# Fitting a nanobody to the β-strand surface of CcmA

A surface built from β-strands poses an awkward chemical problem: a binder must cover its shallow nonpolar patches while compensating nearby charged groups for the water they lose. This site on the cell shape determination protein CcmA, from Chloroflexota, mixed glycine, alanine and valine with acidic and basic side chains.

Target sequence: MFGKERTFVPFEGKIENVLGPSASFQGHLKSEGNVRIDGYFDGSIETKGNVIVGEAAKVVAEITANNVQVWGAVKGTIDATGRLEILPTGRVWGEIKVTSLLIDEGGLFRGKSVMAGDEADAFPPEETPTEAEESPTS

Starting nanobody: QVQLVESGGGLVQPGGSLRLSCVASGFTSSSYLTNWFRQAPGKEREFVAGVNSLTGSTYYADSVKGRFTVSRDDAKNTVYLQMNSLKPEDTGVYYCKRFDLDTDLALWGQGTQVTVSS

Predicted starting complex, target first:
Amino acid sequence: MFGKERTFVPFEGKIENVLGPSASFQGHLKSEGNVRIDGYFDGSIETKGNVIVGEAAKVVAEITANNVQVWGAVKGTIDATGRLEILPTGRVWGEIKVTSLLIDEGGLFRGKSVMAGDEADAFPPEETPTEAEESPTS
Amino acid sequence: QVQLVESGGGLVQPGGSLRLSCVASGFTSSSYLTNWFRQAPGKEREFVAGVNSLTGSTYYADSVKGRFTVSRDDAKNTVYLQMNSLKPEDTGVYYCKRFDLDTDLALWGQGTQVTVSS
């Protein structure tokens, strides 16, 4: 157990949206509050609140939120104005743009990270091939 | 190399139609998300519509539902945004973003200007 200033802090406020573990949703979810996904989600999530991706969840989406906590699987992009936390069971494939990143032991992130606030000037985007992760060693 | 190029923007009167194209070149994957975004002057970029190639799902922001339609032509590696019943509030730069589900990489197009004015 580590100090609480470095660990995930429970979200403030009530969870207003819940997708249960047996549910499957495709679409655009827009909310003002906290969202919990425990099932399959395909599309986009936009909220001013926080997103919890539960251990059973599989999310293939573009996520825009304040804080994001991933216990399950996310494939896509995460744009968090606050913290992304990847828990020991959590797996994230794709691109993240976050102010703070915490990966617990056992958590997995594979892809590209872009730090919020500095990306536009420090490393201007290039036209990147689909094989951006491809080594030149072919 | 891989690129996304938007086209089809322009100046149109309210009630008119435009079809935007997002042409992907150099991609070998058939598994992707393509989302359209727009940005009006002085406003944040907002989601408009998208498609998941694996499930065939299309999804829309409430502000465009019923007026805009996303479609695909896989032979041309192109995703279209058909925009009908255009309103002045639809004015902005429209961007496509493609997330490759096999490589986990995202790519943005350069944007195309849409102006709806009477």
């Amino acid at each position: 157990m580590f100090g609480k200033e470095r660990t995930f802090v429970p979200f403030e406020g009530k969870i207003e949206n819940v997708l249960g573990p047996s549910a499957s949703f495709q679409g655009h979810l827009k909310s003002e509050g906290n969202v919990r996904i425990d099932g399959y989600f395909d599309g986009s999530i936009e909220t001013k609140g926080n997103v919890i991706v539960g251990e059973a969840a599989k999310v293939v989406a573009e996520i825009t939120a304040n804080n994001v906590q991933v216990w399950g699987a996310v494939k896509g992009t995460i744009d968090a104005t606050g913290r992304l936390e990847i828990l020991p069971t959590g797996r994230v494939w794709g691109e993240i743009k976050v102010t703070s990143l915490l990966i617990d032991e056992g958590g997995l992130f594979r892809g590209k990270s872009v730090m919020a606030g500095d990306e536009a000037d420090a490393f201007p985007p290039e036209e990147t091939p689909t094989e951006a992760e491809e080594s030149p060693t072919s | 190399q891989v690129q996304l190029v938007e086209s089809g923007g322009g100046l149109v009167q309210p009630g008119g139609s435009l079809r935007l194209s997002c042409v992907a070149s150099g991609f070998t994957s058939s598994s992707y998300l393509t989302n359209w975004f727009r940005q009006a002057p002085g406003k944040e970029r907002e989601f408009v519509a998208g498609v998941n190639s694996l499930t065939g799902s299309t999804y829309y922001a409430d502000s465009v539902k019923g007026r805009f339609t996303v479609s695909r032509d896989d032979a041309k590696n192109t995703v279209y945004l058909q925009m009908n019943s255009l309103k002045p509030e639809d004015t902005g730069v429209y961007y496509c973003k493609r997330f490759d589900l096999d490589t986990d990489l995202a790519l943005w197009g350069q944007g195309t200007q849409v102006t709806v004015s009477s």

All structures and binding outcomes described here came from computation rather than experiment. Numbering is sequential along each chain, not by an antibody scheme, and residues belong to the nanobody unless assigned to the target.

Initially, CDR2 gathered around target Asp42, CDR1 and the framework lay over the middle of the site, including target Glu62, and CDR3 reached target Lys75 and Trp93. Each round modified the best design so far, called the template.

## 1. Thr55Arg/Thr103Gly

With Thr55Arg/Thr103Gly, computed binding went down sharply. Thr55 in CDR2 had hydrogen-bonded to target Asp42, whereas Thr103 in CDR3 had no stable contact. The variant could not be placed reliably. Arginine may have been too long despite its complementary charge, or glycine may have loosened CDR3.

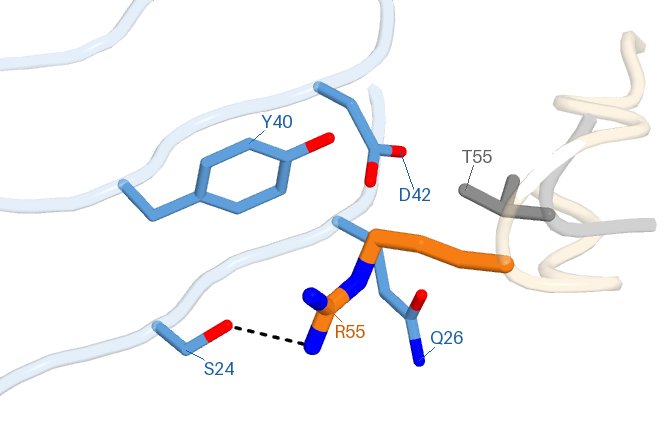
Thr55Arg near target Gln26, Tyr40 and Asp42, with the old side chain gray, the new one orange and target residues blue. Only one of the repeated predictions is pictured each time, with dashes for its possible hydrogen bonds; the description keeps to bonds found in a majority of the models.

## 2. Tyr59His/Ala106Arg

Tyr59His/Ala106Arg sent computed binding far down, leaving no dependable pose. Tyr59 in CDR2 had covered target Gly27 and Gly43, and Ala106 in CDR3 had touched target Glu95. Glycines leave backbone exposed for a broad ring to lie on, so histidine may have covered too little; arginine may also have crowded its neighbours.

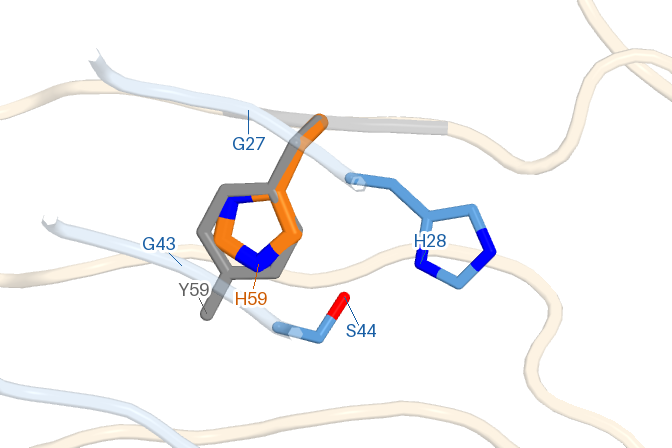
Tyr59His, overlaid on the template's pose, beside target Gly27 and Gly43.

## 3. Leu105Asn

Computed binding was essentially unchanged by Leu105Asn. The pose shifted, and this CDR3 position traded a glancing contact with target Thr130 for an equally faint one with target Lys112, suggesting a peripheral role. The starting design remained the template.

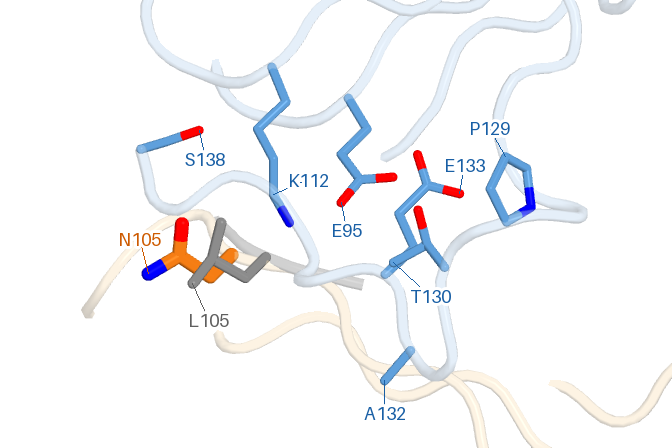
Leu105Asn with target Glu95, Lys112 and Thr130.

## 4. Phe27Lys/Leu101Trp

After Phe27Lys/Leu101Trp, computed binding went down steeply. Leu101 in CDR3 had rested against target Lys75 and made a backbone hydrogen bond to it; Phe27 in CDR1 had no consistent partner. The new contacts were uncertain, but tryptophan's bulk could have displaced CDR3, or lysine could have disturbed the CDR1 fold.

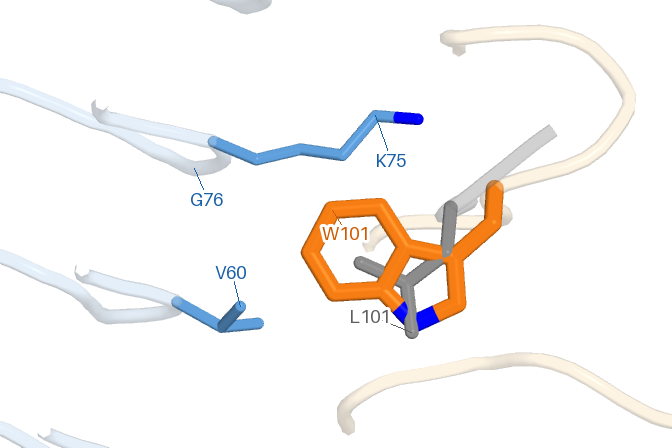
Leu101Trp, overlaid on the template's pose, near target Val60 and Lys75.

## 5. Asn52Tyr/Leu105Phe

The pair Asn52Tyr/Leu105Phe drove computed binding far down. Asn52 in CDR2 had nestled against target Asp42 and hydrogen-bonded to it, while Leu105 only grazed the target. No convincing complex emerged, perhaps because tyrosine could not fit where a compact amide had, although phenylalanine may have contributed.

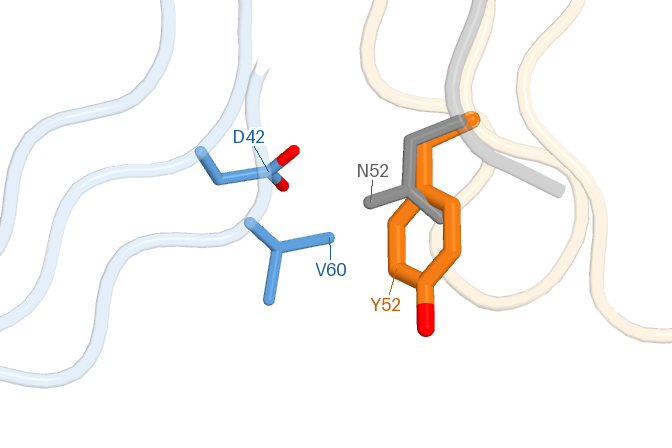
Asn52Tyr, overlaid on the template's pose, beside target Asp42 and Val60.

## 6. Ser57Val/Tyr59Ile

Computed binding went down heavily with Ser57Val/Tyr59Ile, and the pose became uncertain. Ser57 in CDR2 had touched target Gln26 and hydrogen-bonded to target Asp42, a bond that valine's side chain cannot make. Branched isoleucine was also plausibly a poorer cover for the target glycines than flat Tyr59.

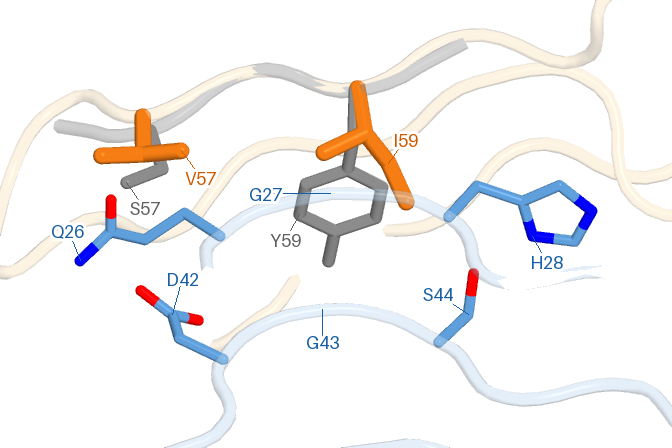
Ser57Val/Tyr59Ile, overlaid on the template's pose, near target Gln26, Gly27, Asp42 and Gly43.

## 7. Ser57Asn/Leu105Val

With Ser57Asn/Leu105Val, computed binding went up, and this variant became the template. Asn57, a hydrogen-bond donor like serine, kept the bond to target Asp42 and the contact with target Gln26. Val105 made no lasting contact. The pose shifted, and Lys97 in CDR3 lost its packing against target Glu62 while retaining their salt bridge. These contacts did not explain the gain, and neither substitution could be credited alone.

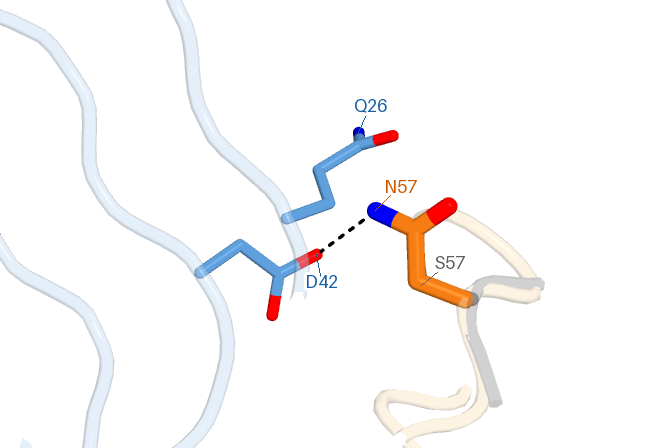
Ser57Asn beside target Gln26 and Asp42.

## 8. Leu33Phe/Ala106Arg

Leu33Phe/Ala106Arg brought computed binding down sharply. Leu33 in CDR1 had lain against target Val60 and Ala61, and Ala106 against target Glu95; their replacements could not be located with confidence. Arg106 had also appeared in round 2, suggesting that a nearby acid was not enough to accommodate so long a side chain.

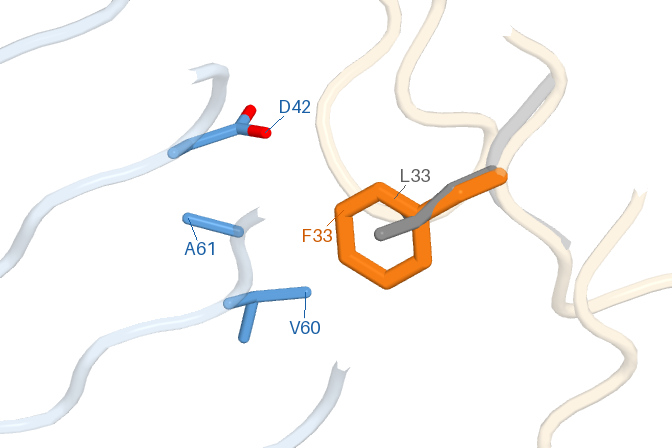
Leu33Phe, overlaid on the template's pose, near target Val60 and Ala61.

## 9. Asn52Gly/Asn57Gln

Following Asn52Gly/Asn57Gln, computed binding went far down and no clear pose remained. Both asparagines had hydrogen-bonded to target Asp42. Glycine removed one amide and glutamine extended the other's reach, so either could have spoiled the geometry around that acid.

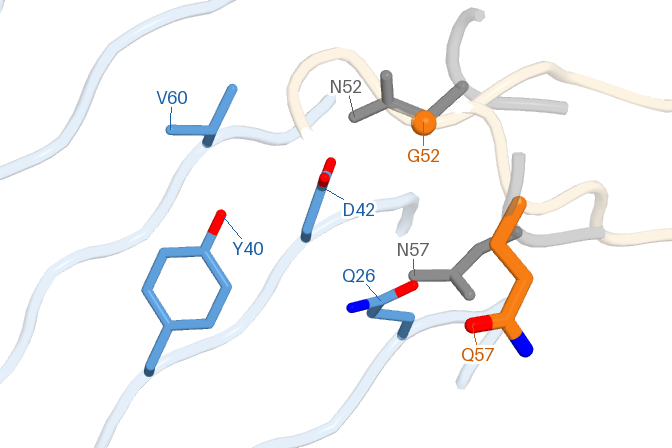
Asn52Gly/Asn57Gln with target Gln26, Asp42 and Val60.

## 10. Tyr59Gln/Lys97Leu

Tyr59Gln/Lys97Leu took computed binding down by a wide margin. In the template, Tyr59 spanned target Gly27, His28, Gly43 and Ser44, while Lys97 paired with target Glu62 and touched target Thr77. The variant's placement was unreliable, probably reflecting loss of the ring, the charge or both.

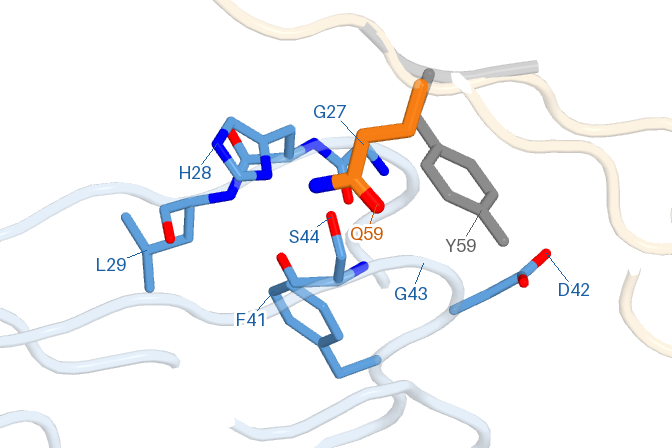
Tyr59Gln, overlaid on the template's pose, near target Gly27, His28, Gly43 and Ser44.

## 11. Tyr59Phe/Leu101Glu

Computed binding went down steeply with Tyr59Phe/Leu101Glu, and the interface was left undefined. Phenylalanine kept the ring that had covered the target glycines but lacked the hydroxyl. Glutamate offered a charge complementary to target Lys75, yet may have sacrificed leucine's packing against that lysine. The effects could not be separated.

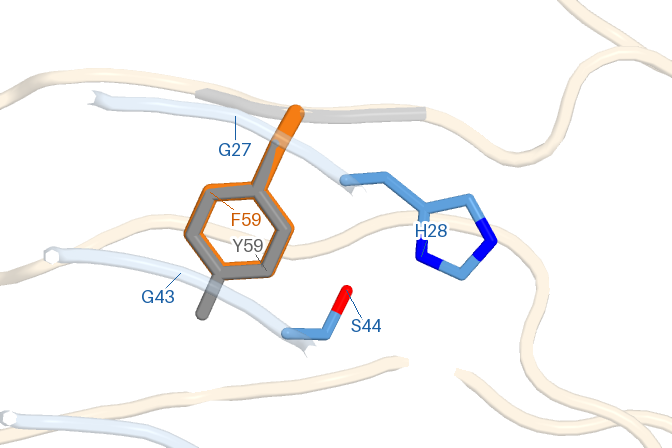
Tyr59Phe, overlaid on the template's pose, beside target Gly27 and Gly43.

## 12. Leu33Gly/Tyr59Trp

For Leu33Gly/Tyr59Trp, computed binding went far down, without a trustworthy pose. Glycine removed the side chain that had covered target Val60 and Ala61. Tryptophan, although aromatic, may have been too wide for tyrosine's place over the target glycines.

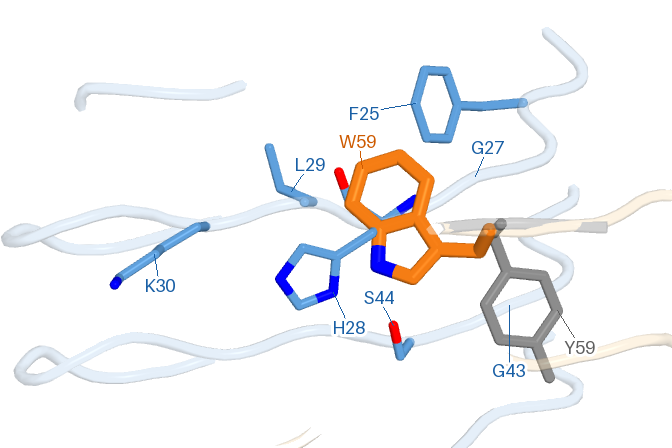
Tyr59Trp, overlaid on the template's pose, near target Gly27, His28 and Gly43.

## 13. Asn52Ser/Leu101Ile

Asn52Ser/Leu101Ile pushed computed binding down sharply. The new contacts were unresolved, but serine may have fallen short of target Asp42, which Asn52 had reached. Isoleucine, branching nearer the backbone than leucine, may have disturbed the fit against target Lys75.

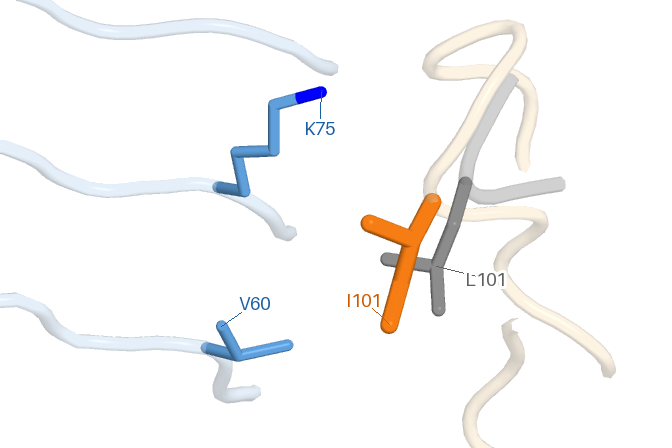
Leu101Ile beside target Val60 and Lys75.

## 14. Leu33Phe

With Leu33Phe alone, computed binding went up, and the substitution was carried forward. Phe33 retained leucine's contacts with target Val60 and Ala61 and also reached target Gly76, so the ring apparently covered this shallow nonpolar patch more fully. The result pointed to Ala106Arg as the liability in round 8.

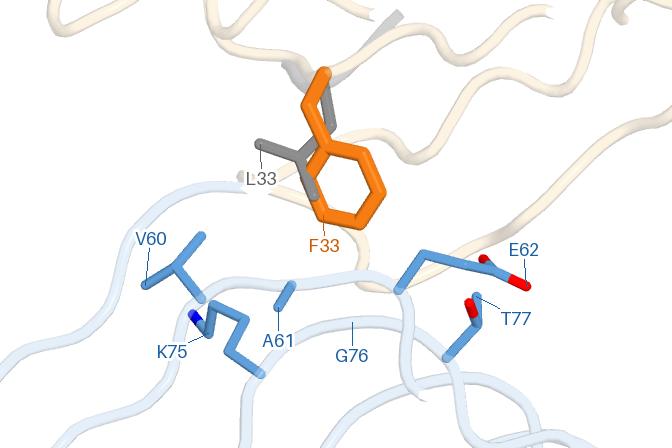
Leu33Phe with target Val60, Ala61 and Gly76.

## 15. Phe33Tyr/Asn52Ser

After Phe33Tyr/Asn52Ser, computed binding went down heavily and the orientation was uncertain. Tyrosine may have buried an unpaired hydroxyl where Phe33 had met target Val60, Ala61 and Gly76. However, Ser52, shared with round 13, could have sufficed by weakening the contact with target Asp42.

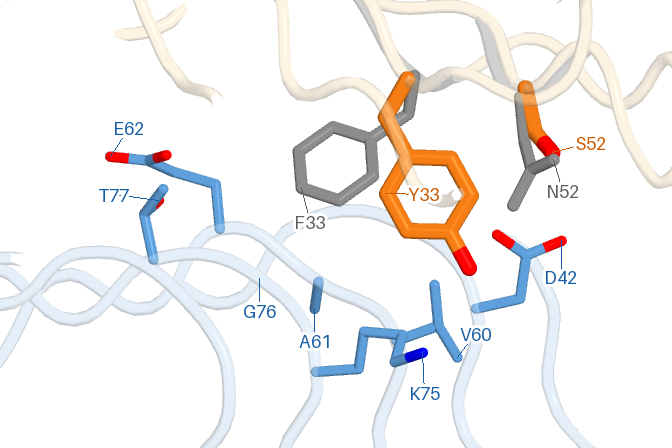
Phe33Tyr/Asn52Ser, overlaid on the template's pose, near target Asp42, Val60 and Gly76.

## 16. Asn57Lys/Ala106Ser

Asn57Lys/Ala106Ser sent computed binding far down. In this template, Asn57 lay against target Gln26 and Asp42 and hydrogen-bonded to the latter's backbone, a close arrangement that lysine probably could not reproduce. Serine added polarity where Ala106 had touched target Glu95. No reliable structure distinguished these effects.

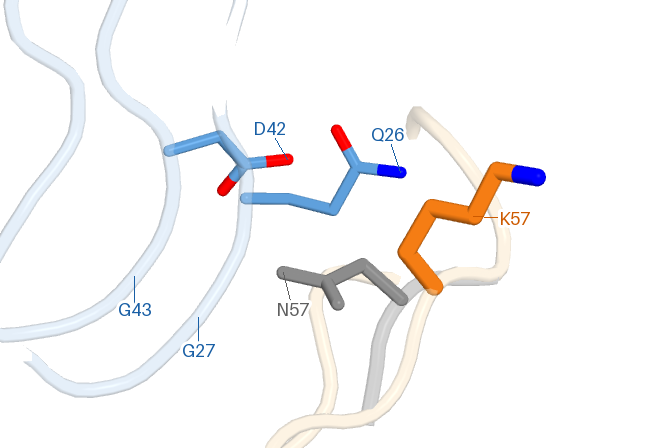
Asn57Lys beside target Gln26 and Asp42.

## 17. Phe99Leu

The single substitution Phe99Leu brought computed binding down sharply, leaving no credible pose. Phe99 in CDR3 had stretched across target Lys75, Gly76, Thr77 and Gly94. Since leucine is also nonpolar, this glycine-rich surface appeared to need the breadth and flatness of a ring.

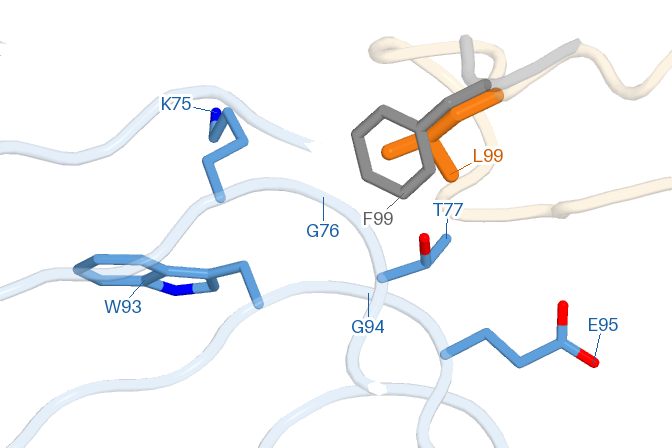
Phe99Leu, overlaid on the template's pose, near target Lys75, Gly76, Thr77 and Gly94.

## 18. Thr55Ser/Asp104Tyr

Computed binding went up with Thr55Ser/Asp104Tyr, and both substitutions were kept. Ser55 preserved threonine's hydrogen bond to target Asp42. Asp104 in CDR3 had formed a salt bridge with target Lys75 and touched target Trp93; Tyr104 instead packed against both and reached target Arg110. Elsewhere, Phe33 gained contact with target Glu62, and Asn35 recovered a hydrogen bond to it that the starting design had made. Broader aromatic packing plausibly outweighed the lost ion pair, although neither substitution was tested alone.

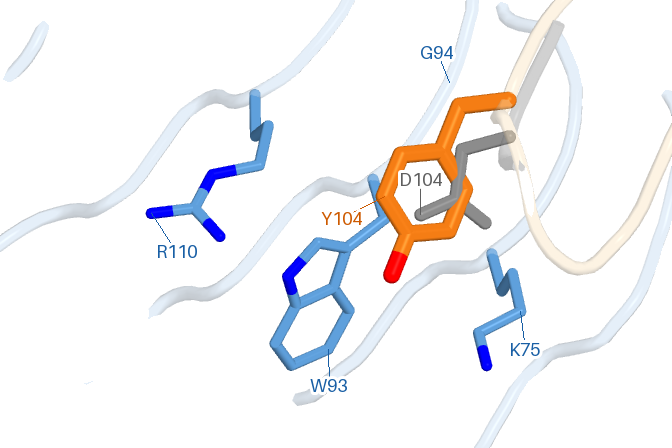
Asp104Tyr with target Lys75, Trp93 and Arg110.

## What the target asked of a binder

The design from round 18 was the best overall, with predicted binding far above that of the start. It carried Leu33Phe/Thr55Ser/Ser57Asn/Asp104Tyr/Leu105Val.

Final nanobody: QVQLVESGGGLVQPGGSLRLSCVASGFTSSSYFTNWFRQAPGKEREFVAGVNSLSGNTYYADSVKGRFTVSRDDAKNTVYLQMNSLKPEDTGVYYCKRFDLDTYVALWGQGTQVTVSS

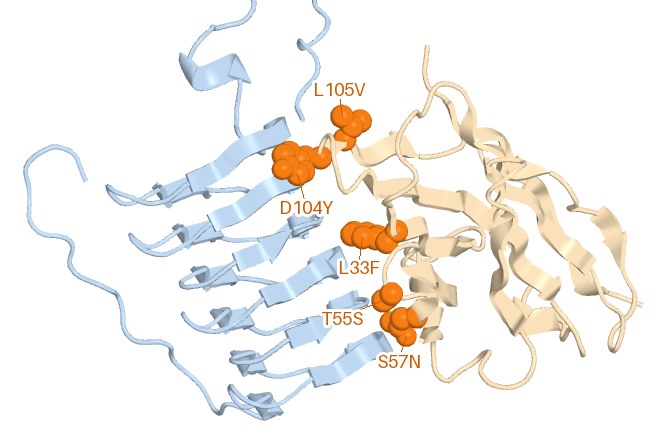
The final complex, with the target pale blue, the nanobody pale orange and side chains that differ from the start as orange spheres.

The predictions favored aromatic rings laid across the strands: Phe33 over target Val60, Ala61 and Gly76, Phe99 over target Gly76 and Gly94, Tyr59 over target Gly27 and Gly43, and Tyr104 against target Lys75, Trp93 and Arg110. Only Phe33 and Phe99 were supported by single substitutions.

Near target Asp42 they favored short polar side chains, with Asn52 and Ser55 hydrogen-bonding to it and Asn57 finally resting on target Gln26. Target Glu62 was met by the charge of Lys97 and the amide of Asn35, while Leu101 and the small Ala106 supplied packing. Framework Phe37 and Phe47 also lined the interface but, like Asn35, were never varied.

The predictions disfavored leucine at 99 and arginine at 106. With less certainty, because the changes came in pairs, they also argued against long or nonpolar side chains around target Asp42, glycine or tyrosine at 33, and replacing Asn52, Tyr59, Lys97 or Leu101. Overall, they favored matching the shape of this surface over adding opposite charges.